# Side-chain preferences of a minibinder against a Dehalococcoidia peptidase A2 domain-containing protein

Target sequence: MGQFRISIEVANPADGRFTPVETLVDTGAYYTMLPSSLLESLGLTPSREMRFRVADGSAQTWGVGQALFRIDGLETYSPVAFGPDGVFLLGAVTLEELALIADTTNKRLVPAEEVPAVGVRLAGSDG

Starting minibinder, 80 residues: SILRALSALFAALGRKGYAYRFDPDLQRRFDRFQAAYRELVRFIRRNPDFRRDPEFYRLLDRVKAAADDYNRAYDRAAAQ

Structure prediction before any mutation:
């Protein structure tokens, strides 16, 4: 399967204190989703509610707030869904905001500028 | 690099506006800026010769316009 886990950092923009969090990289998820209890413990609060379509086709409503995310020294300000316990998903919006691409073969995140679009093979390459 | 510079701009505007995160108008304008930024990033990812493509400059202008729109709304809110 093409999913993998990566450690990221998340912070409340009000204090900028980053906390490491292990997430599943899931480019099928639009918003990054972290447990509501974790986000609330960082002092984050939802600022709006949004409807999401879940895997069974039904719609659910989740609180959405904003957080700082840092991955490999790259930082962004990203929406984050306040999800159920045990759900740690790194979504497409956050990855695009950091200009990162998921390399599912090598199970890592790479800067979009470093991934050749012309078909240069990545096998045997670190970059 | 241009993507690093754009990412830094995006993060800076987000941090700047965090105090107004409950303002629906500012949040809506930030969402438009985010959408424009994401479209530009996707274009760059798909087009290695993006600097020679007029579409790149059109998309970049849209990002700048959305950022300016957000900043004007921010300045109005901060002046109240």

The site on the target, a peptidase A2 domain-containing protein from a Dehalococcoidia bacterium, included a strand bearing Leu74 to Tyr77, a helix bearing Glu96 and Glu97, and outlying patches around Pro13 and Glu113. The binder's first helix lay mainly along the strand, and its second faced the acidic helix.

Structures and binding effects alike were computed, not measured. Each candidate carried one binder mutation and was compared with the parent, the best design up to that point.

## 1. p.Gln27Arg

In prediction, p.Gln27Arg appeared highly detrimental to binding. Gln27, in the second helix, had only grazed target Arg48, and the mutant could not be placed reliably. Repulsion between the arginines was a possible cause.

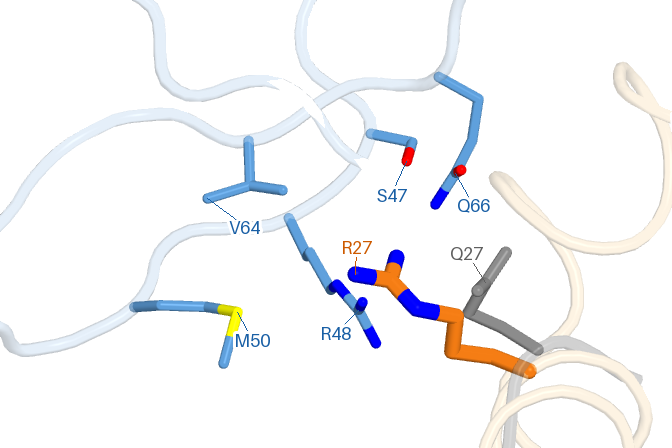
Mutation p.Gln27Arg, with the old side chain gray, the new one orange, and target residues including Arg48 and Met50 blue. Only one of the repeated predictions is pictured each time, with dashes for its possible hydrogen bonds; the text follows the consensus of the predictions, so the two can differ.

## 2. p.Gln34Tyr

The p.Gln34Tyr form was predicted to grip the target far less tightly. Gln34, in the second helix, had hydrogen-bonded to target Glu97. No dependable arrangement emerged with tyrosine, whose ring may have been too bulky.

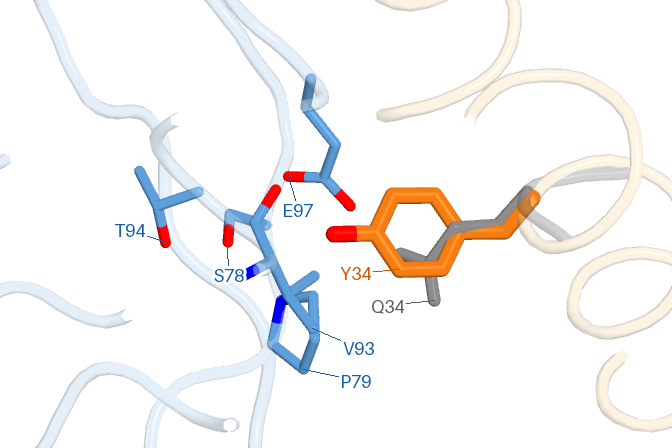
Mutation p.Gln34Tyr near target Pro79, Val93 and Glu97.

## 3. p.Arg21His

With p.Arg21His, affinity was expected to fall sharply. Binder loop residue Arg21 had merely brushed target Thr45, and the mutant's placement was uncertain. So marginal a contact did not explain the loss.

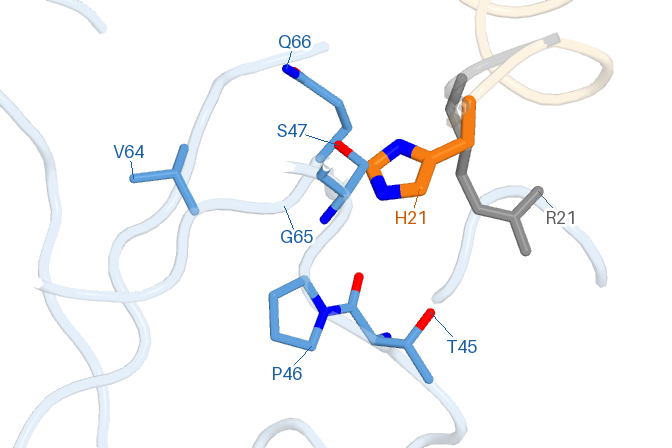
Mutation p.Arg21His near target Thr45, Ser47 and Gln66.

## 4. p.Val41Met

The predicted effect of p.Val41Met on binding, judged against the parent, was an improvement. In the second helix, Val41 had rested against target Ala99; the longer, flexible methionine also reached Leu98, plausibly extending the nonpolar contact. Elsewhere, binder Leu3 gained target Pro111, and binder Arg4 hydrogen-bonded to the target backbone at Gly73. This candidate became the parent.

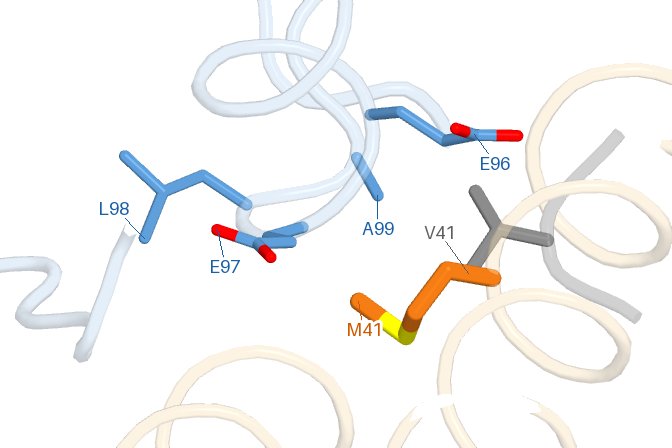
Mutation p.Val41Met beside target Glu96 to Ala99.

## 5. p.Phe10Tyr

As modelled, p.Phe10Tyr appeared to boost binding. Phe10, in the first helix, had lain against target Tyr77 and Glu97. Tyrosine kept these contacts, added Thr76, and hydrogen-bonded to Glu97 and the Tyr77 backbone, suggesting that its hydroxyl satisfied polar groups bordering the ring. The gain came even though binder Gln34 lost its bond to Glu97, and the mutation was carried forward.

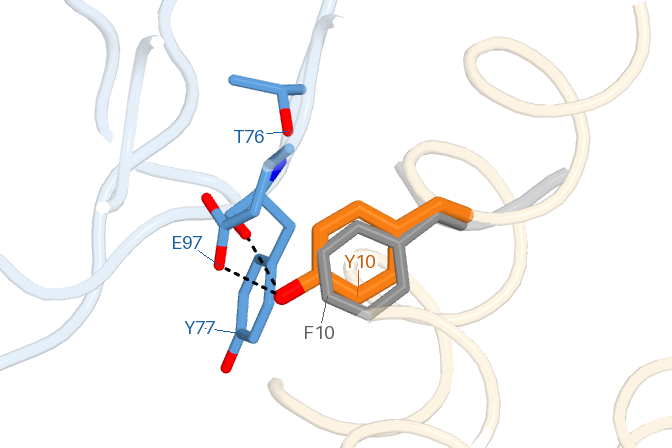
Mutation p.Phe10Tyr with target Thr76, Tyr77 and Glu97.

## 6. p.Tyr10Trp

Mutation p.Tyr10Trp appeared severely detrimental to predicted binding. The complex could no longer be modelled with confidence. Tryptophan lacks the hydroxyl and probably overfilled the space tyrosine had occupied among target Thr76, Tyr77 and Glu97.

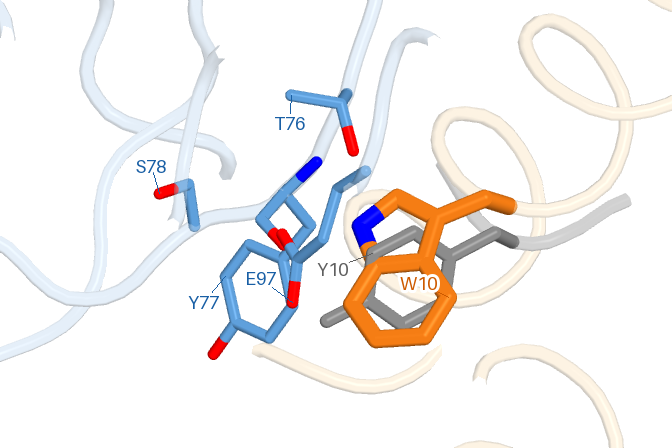
Mutation p.Tyr10Trp with target Thr76 to Ser78 and Glu97.

## 7. p.Gly17Gln

The p.Gly17Gln form gripped the target far more tightly in prediction and became the parent. Gly17 had made no stable contact, and glutamine only skimmed target Tyr77, although the backbone of binder Ile2 gained a hydrogen bond to target Glu113. Direct contact explained little; replacing flexible glycine may have steadied the first helix.

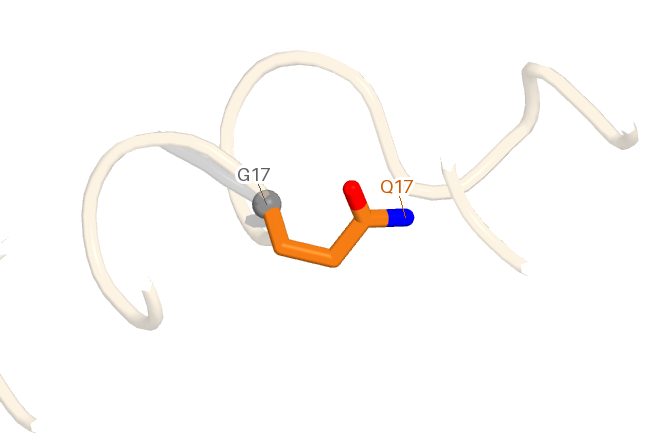
Mutation p.Gly17Gln, with no target residue near enough to be drawn.

## 8. p.Ile2Tyr

With p.Ile2Tyr, affinity was expected to hold roughly steady, and the parent was retained. At the start of the first helix, tyrosine lost isoleucine's packing against target Glu113 but kept the backbone hydrogen bond, which needs no particular side chain.

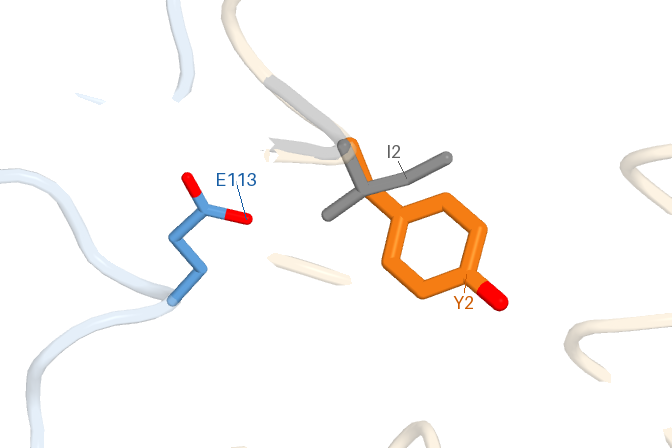
Mutation p.Ile2Tyr beside target Glu113.

## 9. p.Tyr18Thr

The computed effect of p.Tyr18Thr on binding was a large reduction. Tyr18, in the first helix, had spanned target Pro13, Ala14 and Tyr77, whereas threonine reached only Pro13. Binder Tyr10 also lost target Thr76. The short side chain apparently could not bridge loop and strand.

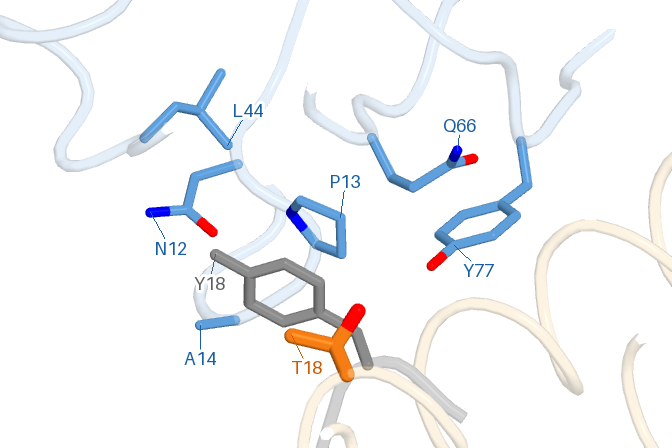
Mutation p.Tyr18Thr near target Pro13, Ala14 and Tyr77.

## 10. p.Arg38Trp

As modelled, p.Arg38Trp appeared to compromise binding greatly. Arg38, in the second helix, had formed a salt bridge with target Glu97. Tryptophan still touched and hydrogen-bonded to that glutamate, so the missing charge probably mattered. Binder Ser1 and Ile2 also lost their bonds to target Glu113.

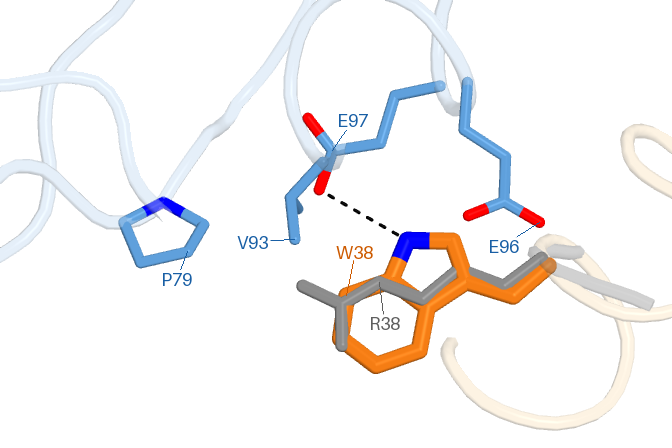
Mutation p.Arg38Trp near target Val93, Glu96 and Glu97.

## 11. p.Ser7Tyr

Mutation p.Ser7Tyr appeared inconsequential for predicted binding and was not kept. Ser7, in the first helix, had scarcely reached the target; tyrosine lay against target Leu74 and Leu98 and hydrogen-bonded to the Leu98 backbone. Losses may have offset this, since binder Ser1 and Ile2 no longer bonded to target Glu113, and binder Leu3 left target Ala99.

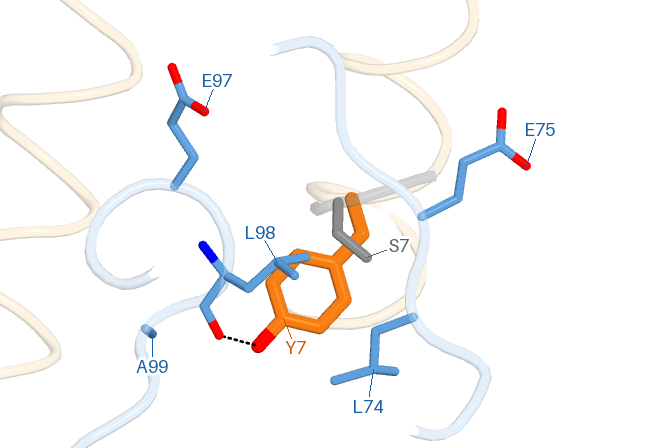
Mutation p.Ser7Tyr with target Leu74, Glu75 and Leu98.

## 12. p.Ala11Lys

The p.Ala11Lys form was predicted to hold the target much more weakly. Ala11, in the first helix, had sat against target Glu75, and lysine added a salt bridge there and contact with Leu68. However, binder Ile2, Leu3 and Arg4 lost interactions with target Glu113, Pro111 and Gly73, respectively. The longer side chain may have unseated the helix.

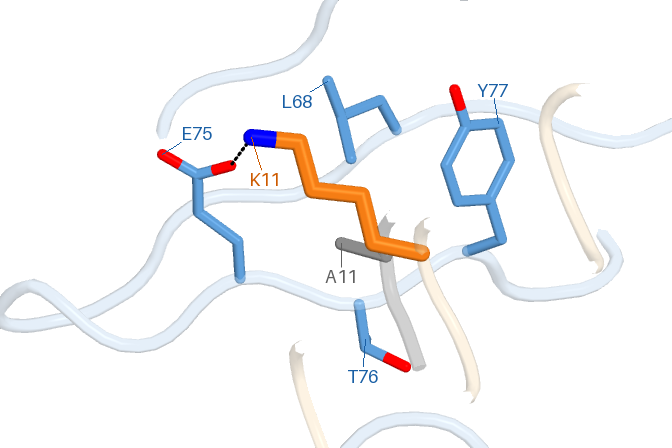
Mutation p.Ala11Lys near target Leu68 and Glu75.

## 13. p.Ser7Arg

For a binder carrying p.Ser7Arg, predicted affinity stayed about level, so the parent stood. Unlike serine, arginine settled against target Leu74 and Leu98, bonded to the Leu98 backbone and formed a salt bridge with Glu113. The binder's N-terminus lost the same contacts as with tyrosine, again suggesting an even exchange.

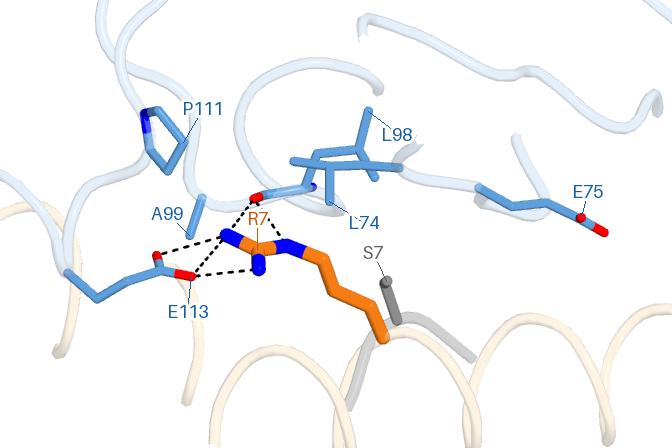
Mutation p.Ser7Arg with target Leu74, Leu98 and Glu113.

## 14. p.Ala8Ser

The predicted effect of p.Ala8Ser on binding was neutral, and it was not adopted. Neither side chain made lasting contact with the target from this first-helix position.

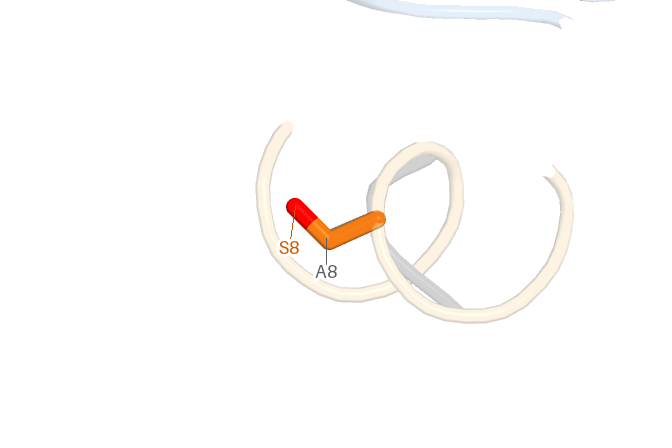
Mutation p.Ala8Ser, with no target residue within drawing range.

## 15. p.Arg15Tyr

By computation, p.Arg15Tyr appeared to weaken binding substantially. Arg15, in the first helix, had lain against target Leu68 and formed a salt bridge with Glu75. Tyrosine kept Leu68 and added Pro13, but this packing apparently could not replace the charge pair.

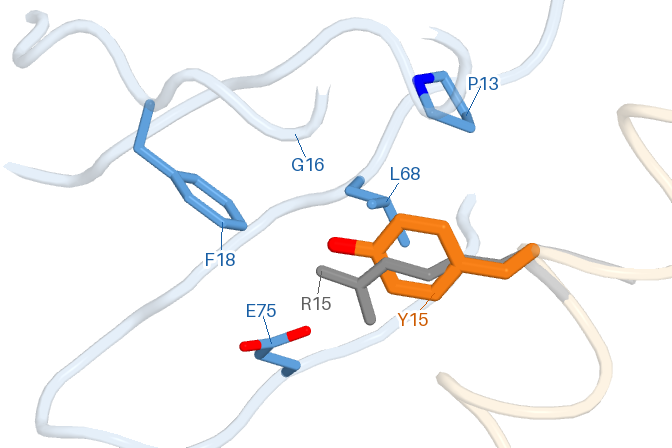
Mutation p.Arg15Tyr near target Pro13, Leu68 and Glu75.

## 16. p.Gln17Val

Mutation p.Gln17Val appeared strongly detrimental to modelled binding. Valine made fuller contact with target Tyr77 than glutamine had, and binder Ser7 gained interactions with target Leu74 and Glu75, so the contacts did not explain the decline. Both β-branched valine and glycine suit helices less well than glutamine, which could account for the results at this position.

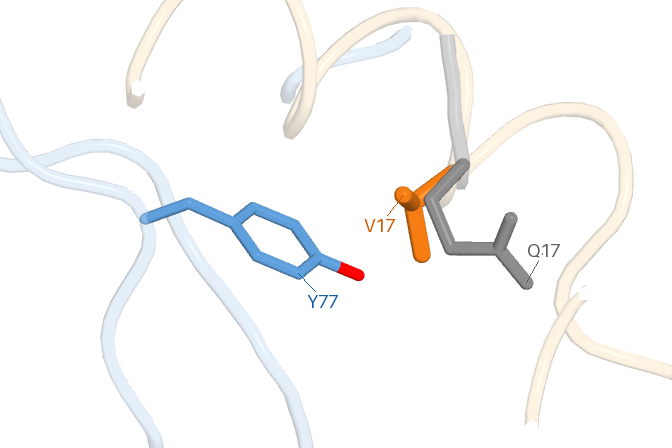
Mutation p.Gln17Val beside target Tyr77.

## 17. p.Arg45Leu

With p.Arg45Leu, affinity was expected to remain much the same, and the parent was kept. Arg45, in the second helix, had touched target Ala99 and hydrogen-bonded to the Leu100 backbone. Leucine instead nestled among Glu96, Ala99 and Ile101, while binder Met41 lost target Leu98 and Ala99. Gains and losses seemingly cancelled.

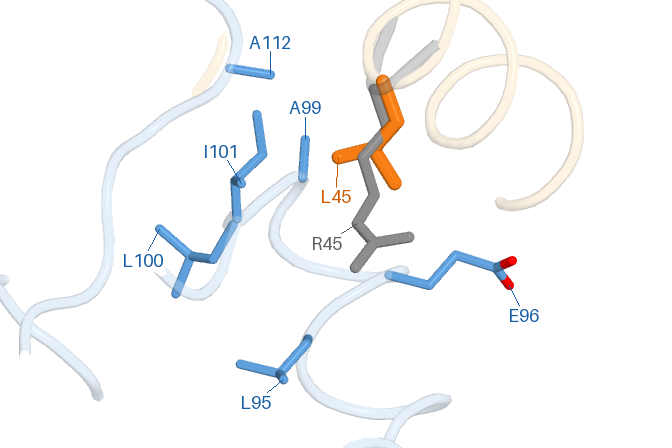
Mutation p.Arg45Leu with target Glu96 and Ala99 to Ile101.

## 18. p.Met41Tyr

Judged against the parent, the effect of p.Met41Tyr was a large reduction in predicted binding. Methionine had covered target Glu97, Leu98 and Ala99; tyrosine met Glu96, Ala99 and Ala112, and the binder shifted, rearranging the contacts of its Leu3 and Arg4. The rigid ring probably could not fit where methionine had.

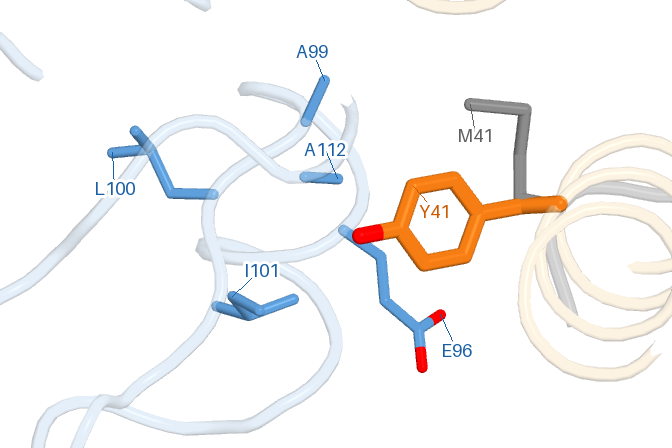
Mutation p.Met41Tyr near target Glu96, Ala99 and Ala112.

## The resulting design and the target's preferences

The best design was candidate 7, which combined p.Val41Met, p.Phe10Tyr and p.Gly17Gln. It was predicted to bind far better than the starting design, through a confidently modelled interface.

Final sequence: SILRALSALYAALGRKQYAYRFDPDLQRRFDRFQAAYRELMRFIRRNPDFRRDPEFYRLLDRVKAAADDYNRAYDRAAAQ

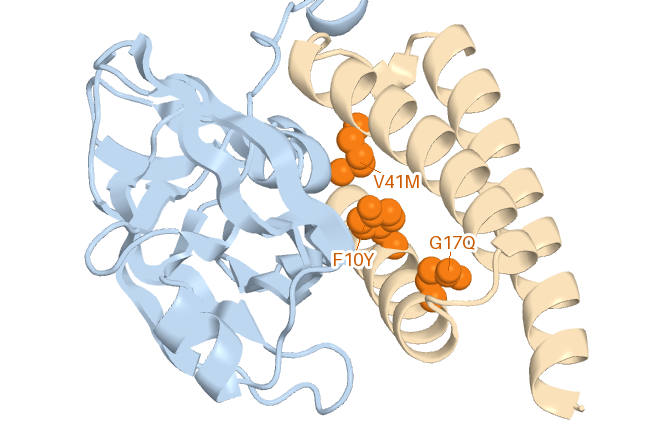
The final complex, with the target pale blue, the binder pale orange, and side chains differing from the start as orange spheres.

Along the target's strand, the predictions favored tyrosine at binder position 10, bonding to target Tyr77 and Glu97, and at position 18, bridging to the target's Pro13 loop. They favored arginine at 15 and 38, opposite target Glu75 and Glu97, and flexible, nonpolar methionine at 41, against target Leu98 and Ala99. Small alanine was preferred at 11, and glutamine at 17, perhaps for helix stability. Positions 2, 7, 8 and 45 tolerated the mutations tried without benefiting.

The predictions disfavored larger rings at 10, aromatic replacements at 15, 34, 38 and 41, threonine at 18, valine at 17, arginine at 27 and, for unclear reasons, histidine at 21. They also argued against adding contacts, as lysine did at 11, at the expense of the binder's N-terminal hold near target Glu113.